Changing a minibinder against a MarR family repressor

Target, a MarR family regulator (2-MHQ and catechol-resistance regulon repressor) from Verrucomicrobiota: MATERTPDGARLYLLLWRAFKSFEAIDRASIQALGFRNLSDFAVLEIVYHKGPQPVNTIGRKVYLTSGSITTAVHRLERQGLVRRTPCPDDRRVVYVDLTDEGRRVIREAFASHNARLDGAFHALDPGERQQLAALLRKAGHAAAAWSEAEPRVEE

Starting binder, 67 residues: SNLSPEELAEAKQALKDTEDSALLIYFALEAAPGELSESTKKYIKSKLEAMYKVSQAIEAIINKAEQ

A model of the two together, with the target as the first chain:
């Protein structure tokens, strides 16, 4: 009787953490199964596909990769024939990263496959359950964010 | 000031782990643009910026050790 009562916050937090870790593993594995051993490689292709050619360090800032990490990712992709460096028309010292034809084909197919796999990860929830989950996560997450902002900062 | 080989490997793994975590959050944010309020998006992006600063700090440590 007393063993099945309303879960407290610690139990809810553990459930959220466990669920997130499970879906994170699926997300990572999906990208790796598409041939991207490095998530950064997928990120570079994805952002250039959707936003067009951009300078290397601009890409890094947009996807939160350090200068060294973005340079290494672009070099790997260039070796694979998936991107090329193209001079900026207005400033030839600025070099843009752009997709090759093969790079465009690869990321288009990968993006569709990845989205399908991530959607399939929620197969145990019917459409109504997915709607309920989304509503509850938004409600709890918004309240938690407001709670966090109202508390005094603990610094130094 | 110099890291042991083991400490350098750990720093490189920490950089990769931090950047991978930020990328997964970034992908999730880009996949659901219509489901989040602007205040929620701003909050998430502020956390991504904090993670980015951590990544940059780890990289600086790595670069100094490899000089």
């Amino acid at each position: 009787m007393a063993t099945e009562r309303t879960p407290d916050g610690a139990r809810l937090y553990l459930l959220l953490w466990r669920a997130f870790k499970s879906f994170e593993a699926i997300d990572r594995a999906s990208i790796q199964a598409l041939g991207f051993r490095n998530l950064s490689d997928f990120a570079v292709l994805e952002i250039v596909y959707h936003k067009g050619p951009q300078p290397v360090n601009t890409i890094g800032r947009k996807v939160y990769l350090t200068s060294g990490s973005i340079t290494t990712a672009v070099h790997r992709l260039e070796r694979q024939g998936l991107v090329r460096r193209t001079p900026c028309p207005d400033d030839r010292r600025v070099v843009y990263v752009d997709l090759t034809d093969e790079g465009r084909r690869v990321i288009r197919e990968a993006f569709a496959s990845h989205n399908a796999r991530l959607d399939g990860a929620f197969h145990a929830l019917d459409p109504g359950e997915r709607q309920q989950l989304a509503a509850l996560l938004r409600k709890a997450g918004h309240a938690a964010a407001a709670w966090s902002e109202a508390e005094p900062r603990v610094e130094e | 000031s110099n890291l042991s080989p083991e400490e350098l490997a750990e720093a490189k793994q920490a950089l990769k782990d931090t950047e991978d975590s930020a990328l997964l959050i970034y992908f999730a944010l880009e996949a659901a643009p219509g489901e989040l309020s602007e205040s929620t998006k701003k909050y998430i992006k502020s956390k991504l910026e904090a993670m980015y600063k951590v990544s940059q700090a780890i990289e600086a440590i790595i670069n100094k050790a490899e000089q």

The binder's first helix lay across target Leu39, Phe42 and Ala43, with target Arg28 to one side. Both binder helices met the target loop of Tyr64, Leu65 and Thr66. All structures and binding outcomes here were computed, not measured. Each variant was built on the running best and compared with it, and its changes were carried forward only if it took that place. Changed residues always belong to the binder.

1. Phe27 went to His and Leu48 to Tyr. The phenylalanine had packed against target Ile31, Phe42 and Ala43, and the leucine against target Tyr64. The result was a large predicted loss of binding. No reliable pose emerged; a polar ring may have suited the hydrophobic patch poorly, though either change could have been responsible.

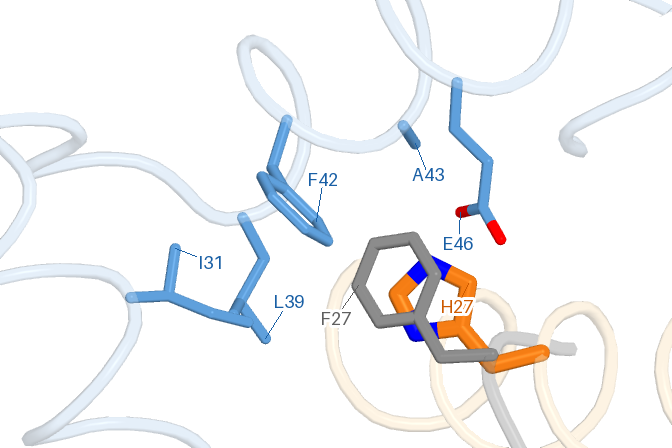
Phe27 to His near target Ile31, Phe42 and Ala43, with the old side chain gray, the new one orange and target residues blue. The close-ups each come from a single predicted structure, whose polar contacts are dashed; the text goes by what most predictions agree on, which may be fewer bonds.

2. Leu48 and Glu49, both against target Tyr64, each went to Met, and Gln56, grazing target Thr66, went to His. Predicted recognition of the target was poorer. Met48 still packed on the tyrosine and His56 settled against the threonine, but Met49 drew back. Looser packing around Tyr64 was one possible cause.

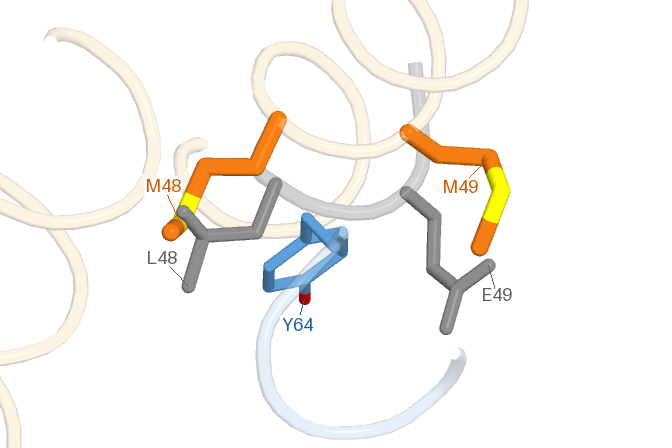
Leu48 to Met and Glu49 to Met beside target Tyr64.

3. Leu15, at the fringe of target Thr66 and Ser69, went to Met, and Phe27, on its hydrophobic patch, went to Tyr. The prediction was that this weakened binding. Met15 stayed peripheral, while Tyr27 hydrogen-bonded to the backbone of target Ala43 and reached target Glu46 but left target Ile31. I suspect the polar contact did not repay the lost packing.

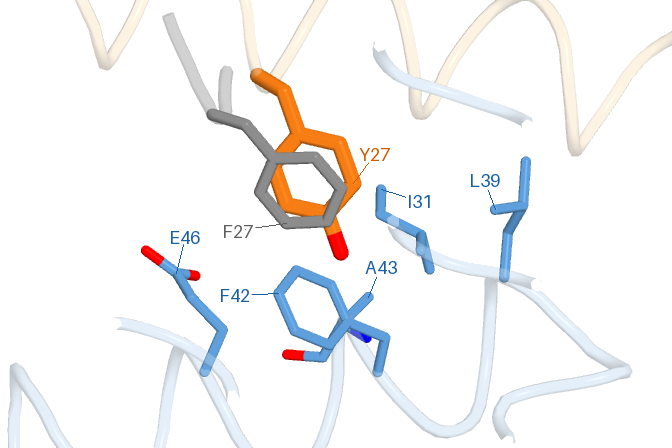
Phe27 to Tyr among target Ile31, Phe42, Ala43 and Glu46.

4. Leu23 went to Val and Glu59 to Leu. The leucine had rested on target Leu39, Ser40 and Val63; the glutamate had hydrogen-bonded to target Thr66 and the Gly68 backbone. With these introduced, binding was expected to weaken greatly. The binder could not be placed with confidence. Valine has less reach, and a leucine side chain cannot hydrogen-bond, so both were plausible causes.

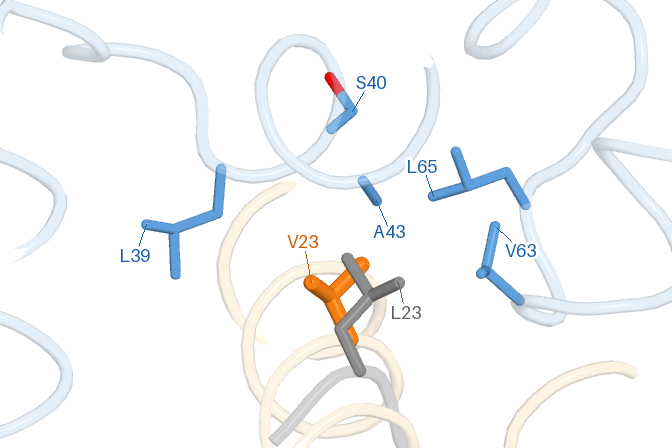
Leu23 to Val near target Leu39, Ser40 and Val63.

5. Glu19 went to Asp, Glu49 to Met and Glu59 to Phe. Glu19 had hydrogen-bonded to target Thr66 and Ser69, Glu59 to target Thr66 and Gly68, and Glu49 had leaned on target Tyr64. Modelled binding fell far below the running best, with no dependable pose. Shortening one carboxylate side chain and removing another probably disrupted the bonding around Thr66.

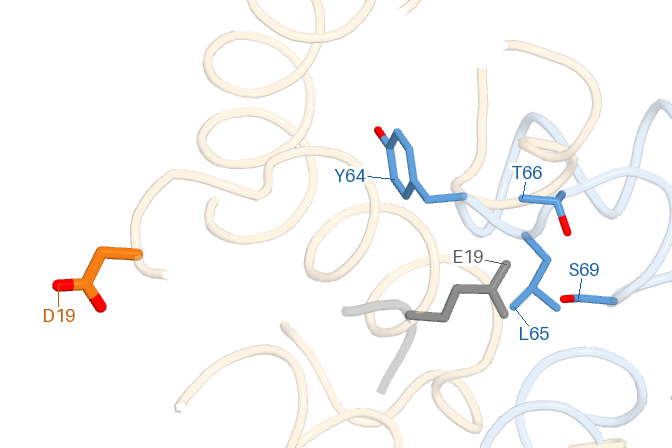
Glu19 to Asp, laid onto the earlier design's pose, near target Thr66 and Ser69.

6. Glu19, bonded to target Thr66 and Ser69, went to Arg, and Leu48, on target Tyr64, went to Ala. Computed recognition was much poorer, and the docking was again uncertain. Arginine donates hydrogen bonds where glutamate accepts them, and alanine offers little packing surface; either might have mattered.

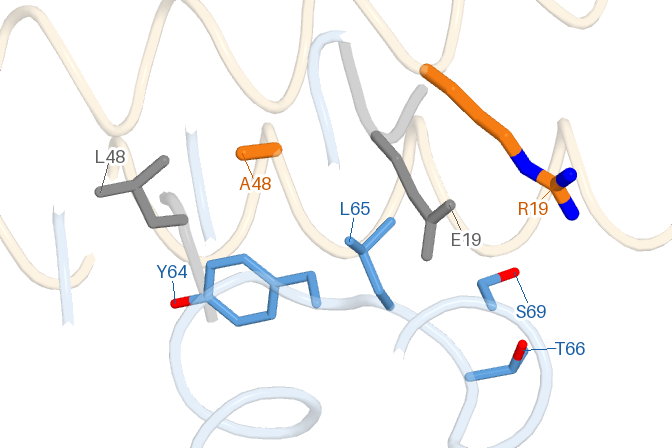
Glu19 to Arg and Leu48 to Ala by target Tyr64, Leu65, Thr66 and Ser69.

7. Asp20, salt-bridged to target Arg28, went to Glu, and Glu59, bonded to target Thr66 and Gly68, went to Arg. The pair was predicted to weaken binding. Glu20 kept the bridge, and Arg59 bonded to target Thr66 and Ser69 but not to the Gly68 backbone. That backbone probably needed an acceptor.

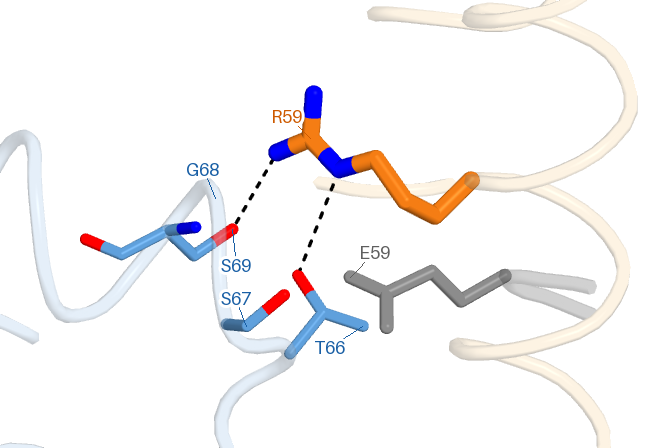
Glu59 to Arg beside target Thr66, Gly68 and Ser69.

8. Lys45 went to Glu, Ala50 to Lys and Gln56 to Asn. Lys45 had only brushed target Tyr64 and Gln56 target Thr66, while Ala50 had no stable partner. Once these were introduced, predicted binding improved, and the variant became the running best. The new residues were equally peripheral, so the contacts did not explain the gain.

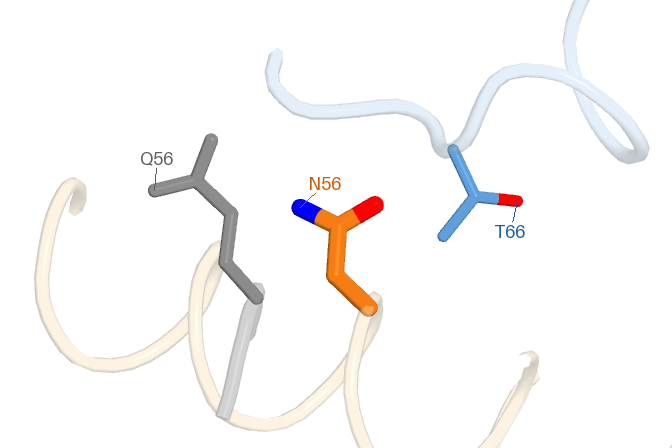
Gln56 to Asn near target Thr66.

9. Asp20 and Phe27 each went to Val. In the new running best, Asp20 had packed on target Leu39 without a steady salt bridge, and Phe27 on target Ile31, Phe42 and Ala43. The outcome was a computed loss of binding. Val20 kept Leu39, but Val27 reached only Phe42, suggesting it was too small for the patch.

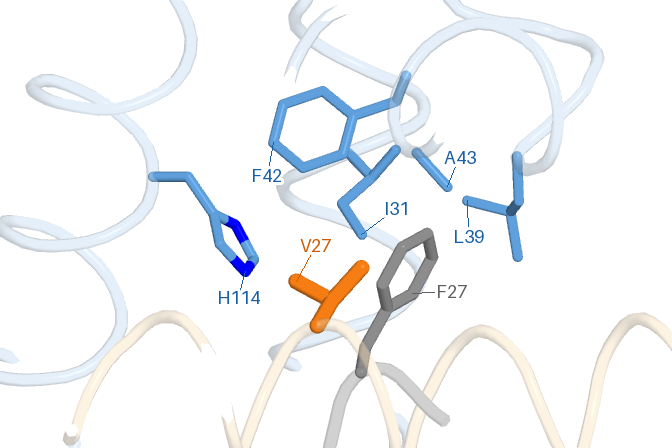
Phe27 to Val near target Ile31, Phe42 and Ala43.

10. Leu48 went to Ile, Tyr52 to Gln and Asn56 to Asp. Leu48 had contacted target Tyr64, Tyr52 had spanned target Arg61, Tyr64 and Leu65, and Asn56 had skimmed target Thr66. Recognition was predicted to be far poorer. Ile48 and Asp56 kept their partners. Gln52 preserved a hydrogen bond to the Leu65 backbone but packed only on Tyr64, hinting that the ring's breadth mattered.

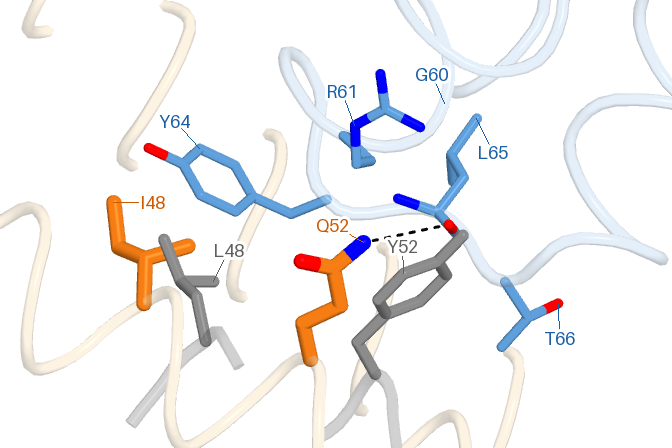
Tyr52 to Gln and Leu48 to Ile by target Arg61, Tyr64 and Leu65.

11. Glu45 went to Asn, Leu48 to Arg and Glu59 to Lys. The first had grazed target Tyr64, the second had packed on it, and the third had bonded to target Thr66 and Gly68. The modelled effect was much weaker binding, without a trustworthy pose. Positive charges in place of a packing residue and an acceptor were my likeliest suspects.

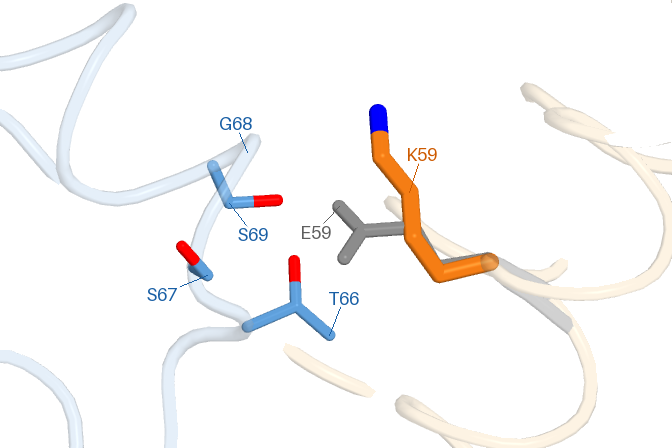
Glu59 to Lys, laid onto the earlier design's pose, near target Thr66 and Gly68.

12. Leu15 went to Thr, Glu49 to Asp and Tyr52 to Val. Leu15 had lightly touched target Thr66 and Ser69, and Glu49 target Tyr64, while Tyr52 had covered target Arg61, Tyr64 and Leu65. With these in place, expected binding dropped sharply. Thr15 lost touch and Asp49 remained marginal. Val52 gave up the Leu65 backbone bond and, like glutamine, missed Arg61, again pointing to the ring.

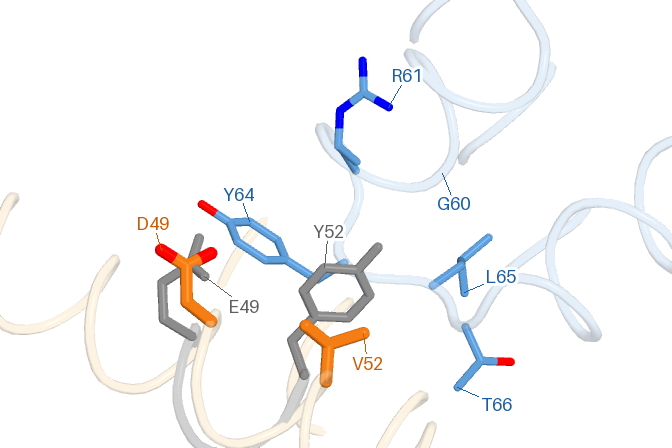
Tyr52 to Val and Glu49 to Asp by target Arg61, Tyr64 and Leu65.

13. Leu23, against target Leu39, Ser40 and Val63, went to Met, and Leu48, against target Tyr64, went to Gln. Predicted binding came out below the running best. Both kept their partners, and Met23 added target Leu65. The contacts gave no clear reason, though flexible side chains can cost more to hold still.

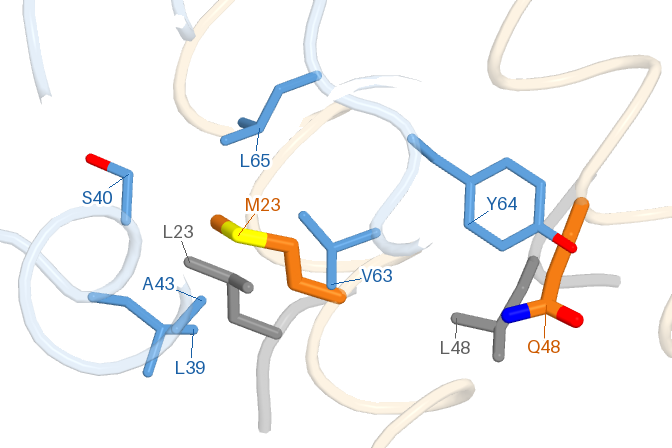
Leu23 to Met and Leu48 to Gln near target Leu39, Val63, Tyr64 and Leu65.

14. Leu24 went to Ile, Glu45 to Tyr and Leu48 to Glu. Leu24 had packed on target Leu39, while Glu45 had skirted target Tyr64 and Leu48 had pressed against it. Modelled recognition was poorer. Ile24 traded Leu39 for target Glu24, and the other two stayed by the tyrosine. Less hydrophobic contact at positions 24 and 48 may have been the cost.

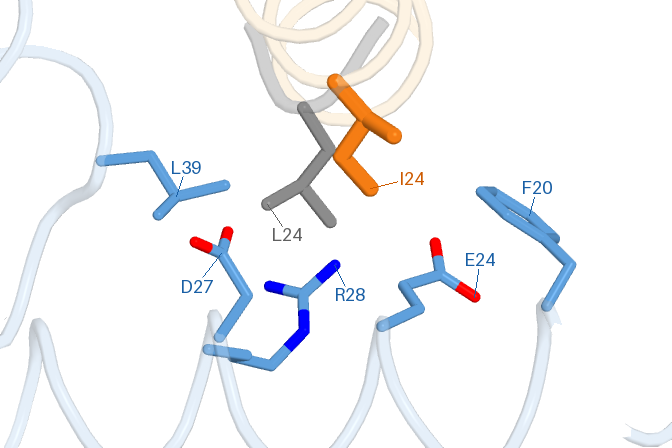
Leu24 to Ile near target Glu24, Asp27, Arg28 and Leu39.

15. Ala31 went to Ile and Pro33 to Glu, at the end of the first helix and in the following loop; neither had held a steady target contact. The prediction was stronger binding, making this the running best. Binder Ile31 packed on target Phe111 and Asn115, Glu33 stayed free, and binder Asp20 regained its bridge to target Arg28. The added packing seemed the likeliest explanation, although it was never tested alone.

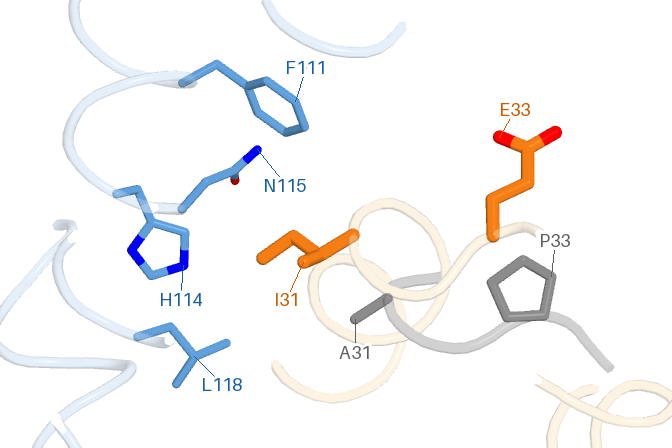
Ala31 to Ile and Pro33 to Glu, with target Phe111, His114, Asn115 and Leu118.

16. Leu23 went to Trp, Glu45 to Arg and Glu59 to Tyr. Leu23 had by now nestled among target Leu39, Ser40, Ala43, Val63 and Leu65; Glu45 had brushed target Tyr64, and Glu59 had bonded to target Thr66 and Gly68. Introducing these was predicted to weaken binding severely. Trp23 left Ser40 and Leu65 for target Phe42, Arg45 lost contact, and Tyr59 packed without hydrogen bonds. The bridge to target Arg28 also broke, perhaps because the bulky indole shifted the helix.

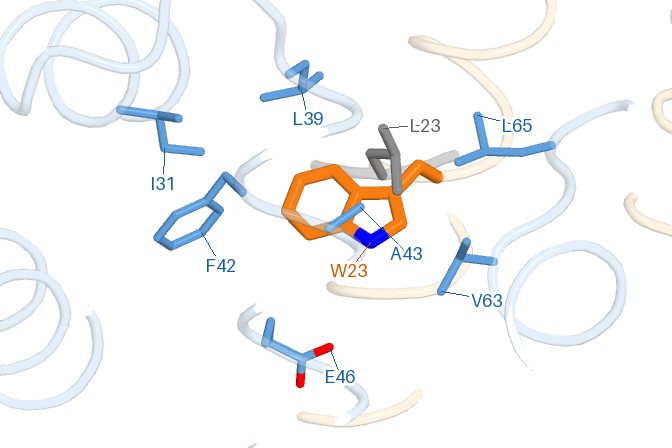
Leu23 to Trp among target Leu39, Phe42, Ala43, Val63 and Leu65.

17. Ser39 went to Glu and Val54 to Thr, both on the second helix and without regular target partners. The result was a predicted gain in binding, and the variant became the running best. Binder Glu39 just reached target His142, and Thr54 remained out of contact. So faint a touch hardly explained the improvement.

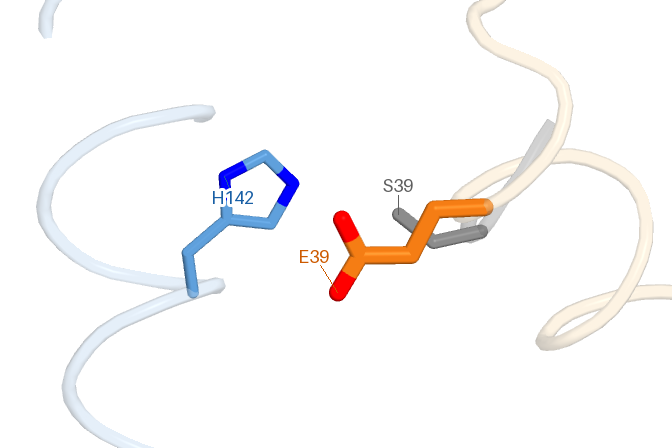
Ser39 to Glu near target His142.

18. Asp20, bridged to target Arg28 and packed on target Leu39, went to Asn, and Glu39, grazing target His142, went to Asn as well. Computed recognition was far poorer. Asn20 kept only Leu39, and Asn39 had no steady partner. Asparagine is close to aspartate in size, so I suspect the missing charge, though the second change may have contributed.

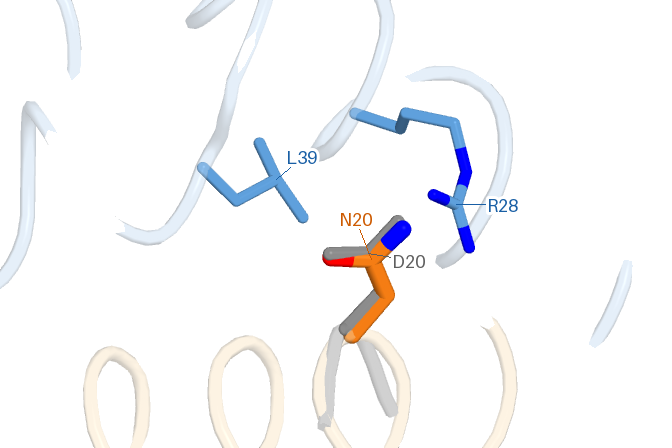
Asp20 to Asn beside target Arg28 and Leu39.

19. Leu23, in its pocket between target Leu39 and Val63, went to Ile, as did Glu59, bonded to target Thr66 and Gly68. This was modelled as greatly weakening binding. Ile23 lost Val63, and Ile59 made no hydrogen bonds and scarcely met Thr66. Both a poorer pocket fit and the missing acceptor probably counted.

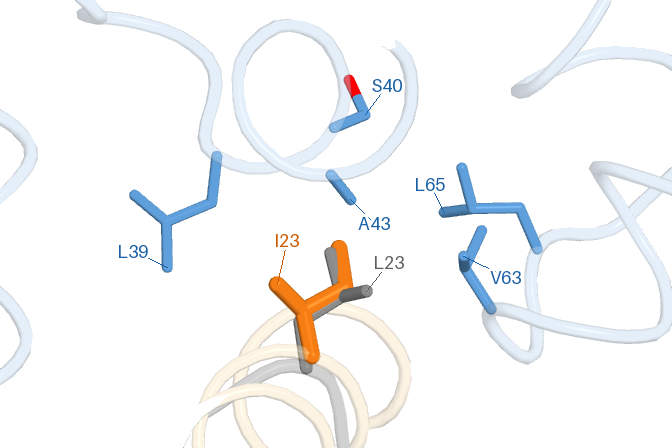
Leu23 to Ile among target Leu39, Ser40, Ala43, Val63 and Leu65.

Variant 17 was the best overall, with a confidently modelled interface and predicted binding far better than the start. It carried Ala31 to Ile, Pro33 to Glu, Ser39 to Glu, Lys45 to Glu, Ala50 to Lys, Val54 to Thr and Gln56 to Asn.

Its sequence: SNLSPEELAEAKQALKDTEDSALLIYFALEIAEGELSEETKKYIESKLEKMYKTSNAIEAIINKAEQ

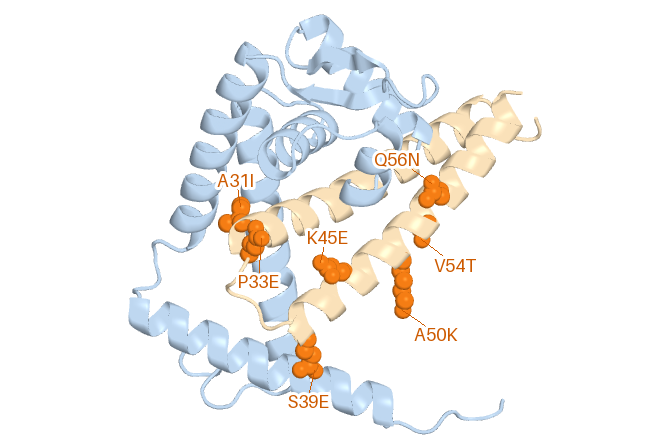
The final complex, with the target pale blue, the binder pale orange and side chains that differ from the start as orange spheres.

Changes always came in groups, so the preferences of single positions remain inferences. The predictions favor a hydrophobic core on the binder: Leu23 between target Leu39 and Val63, Leu24 on target Leu39, Phe27 on target Ile31, Phe42 and Ala43, and an isoleucine at 31 reaching target Phe111 and Asn115. Around target Tyr64 they favor Leu48 and the broad ring of Tyr52. They also favor binder Glu19 and Glu59 as acceptors around target Thr66, and binder Asp20 facing target Arg28. They argue against shrinking, enlarging or adding polarity to the core, and against replacing those acids, even with close relatives. Every predicted gain came from changing positions that had little or no target contact while leaving the established anchors in place.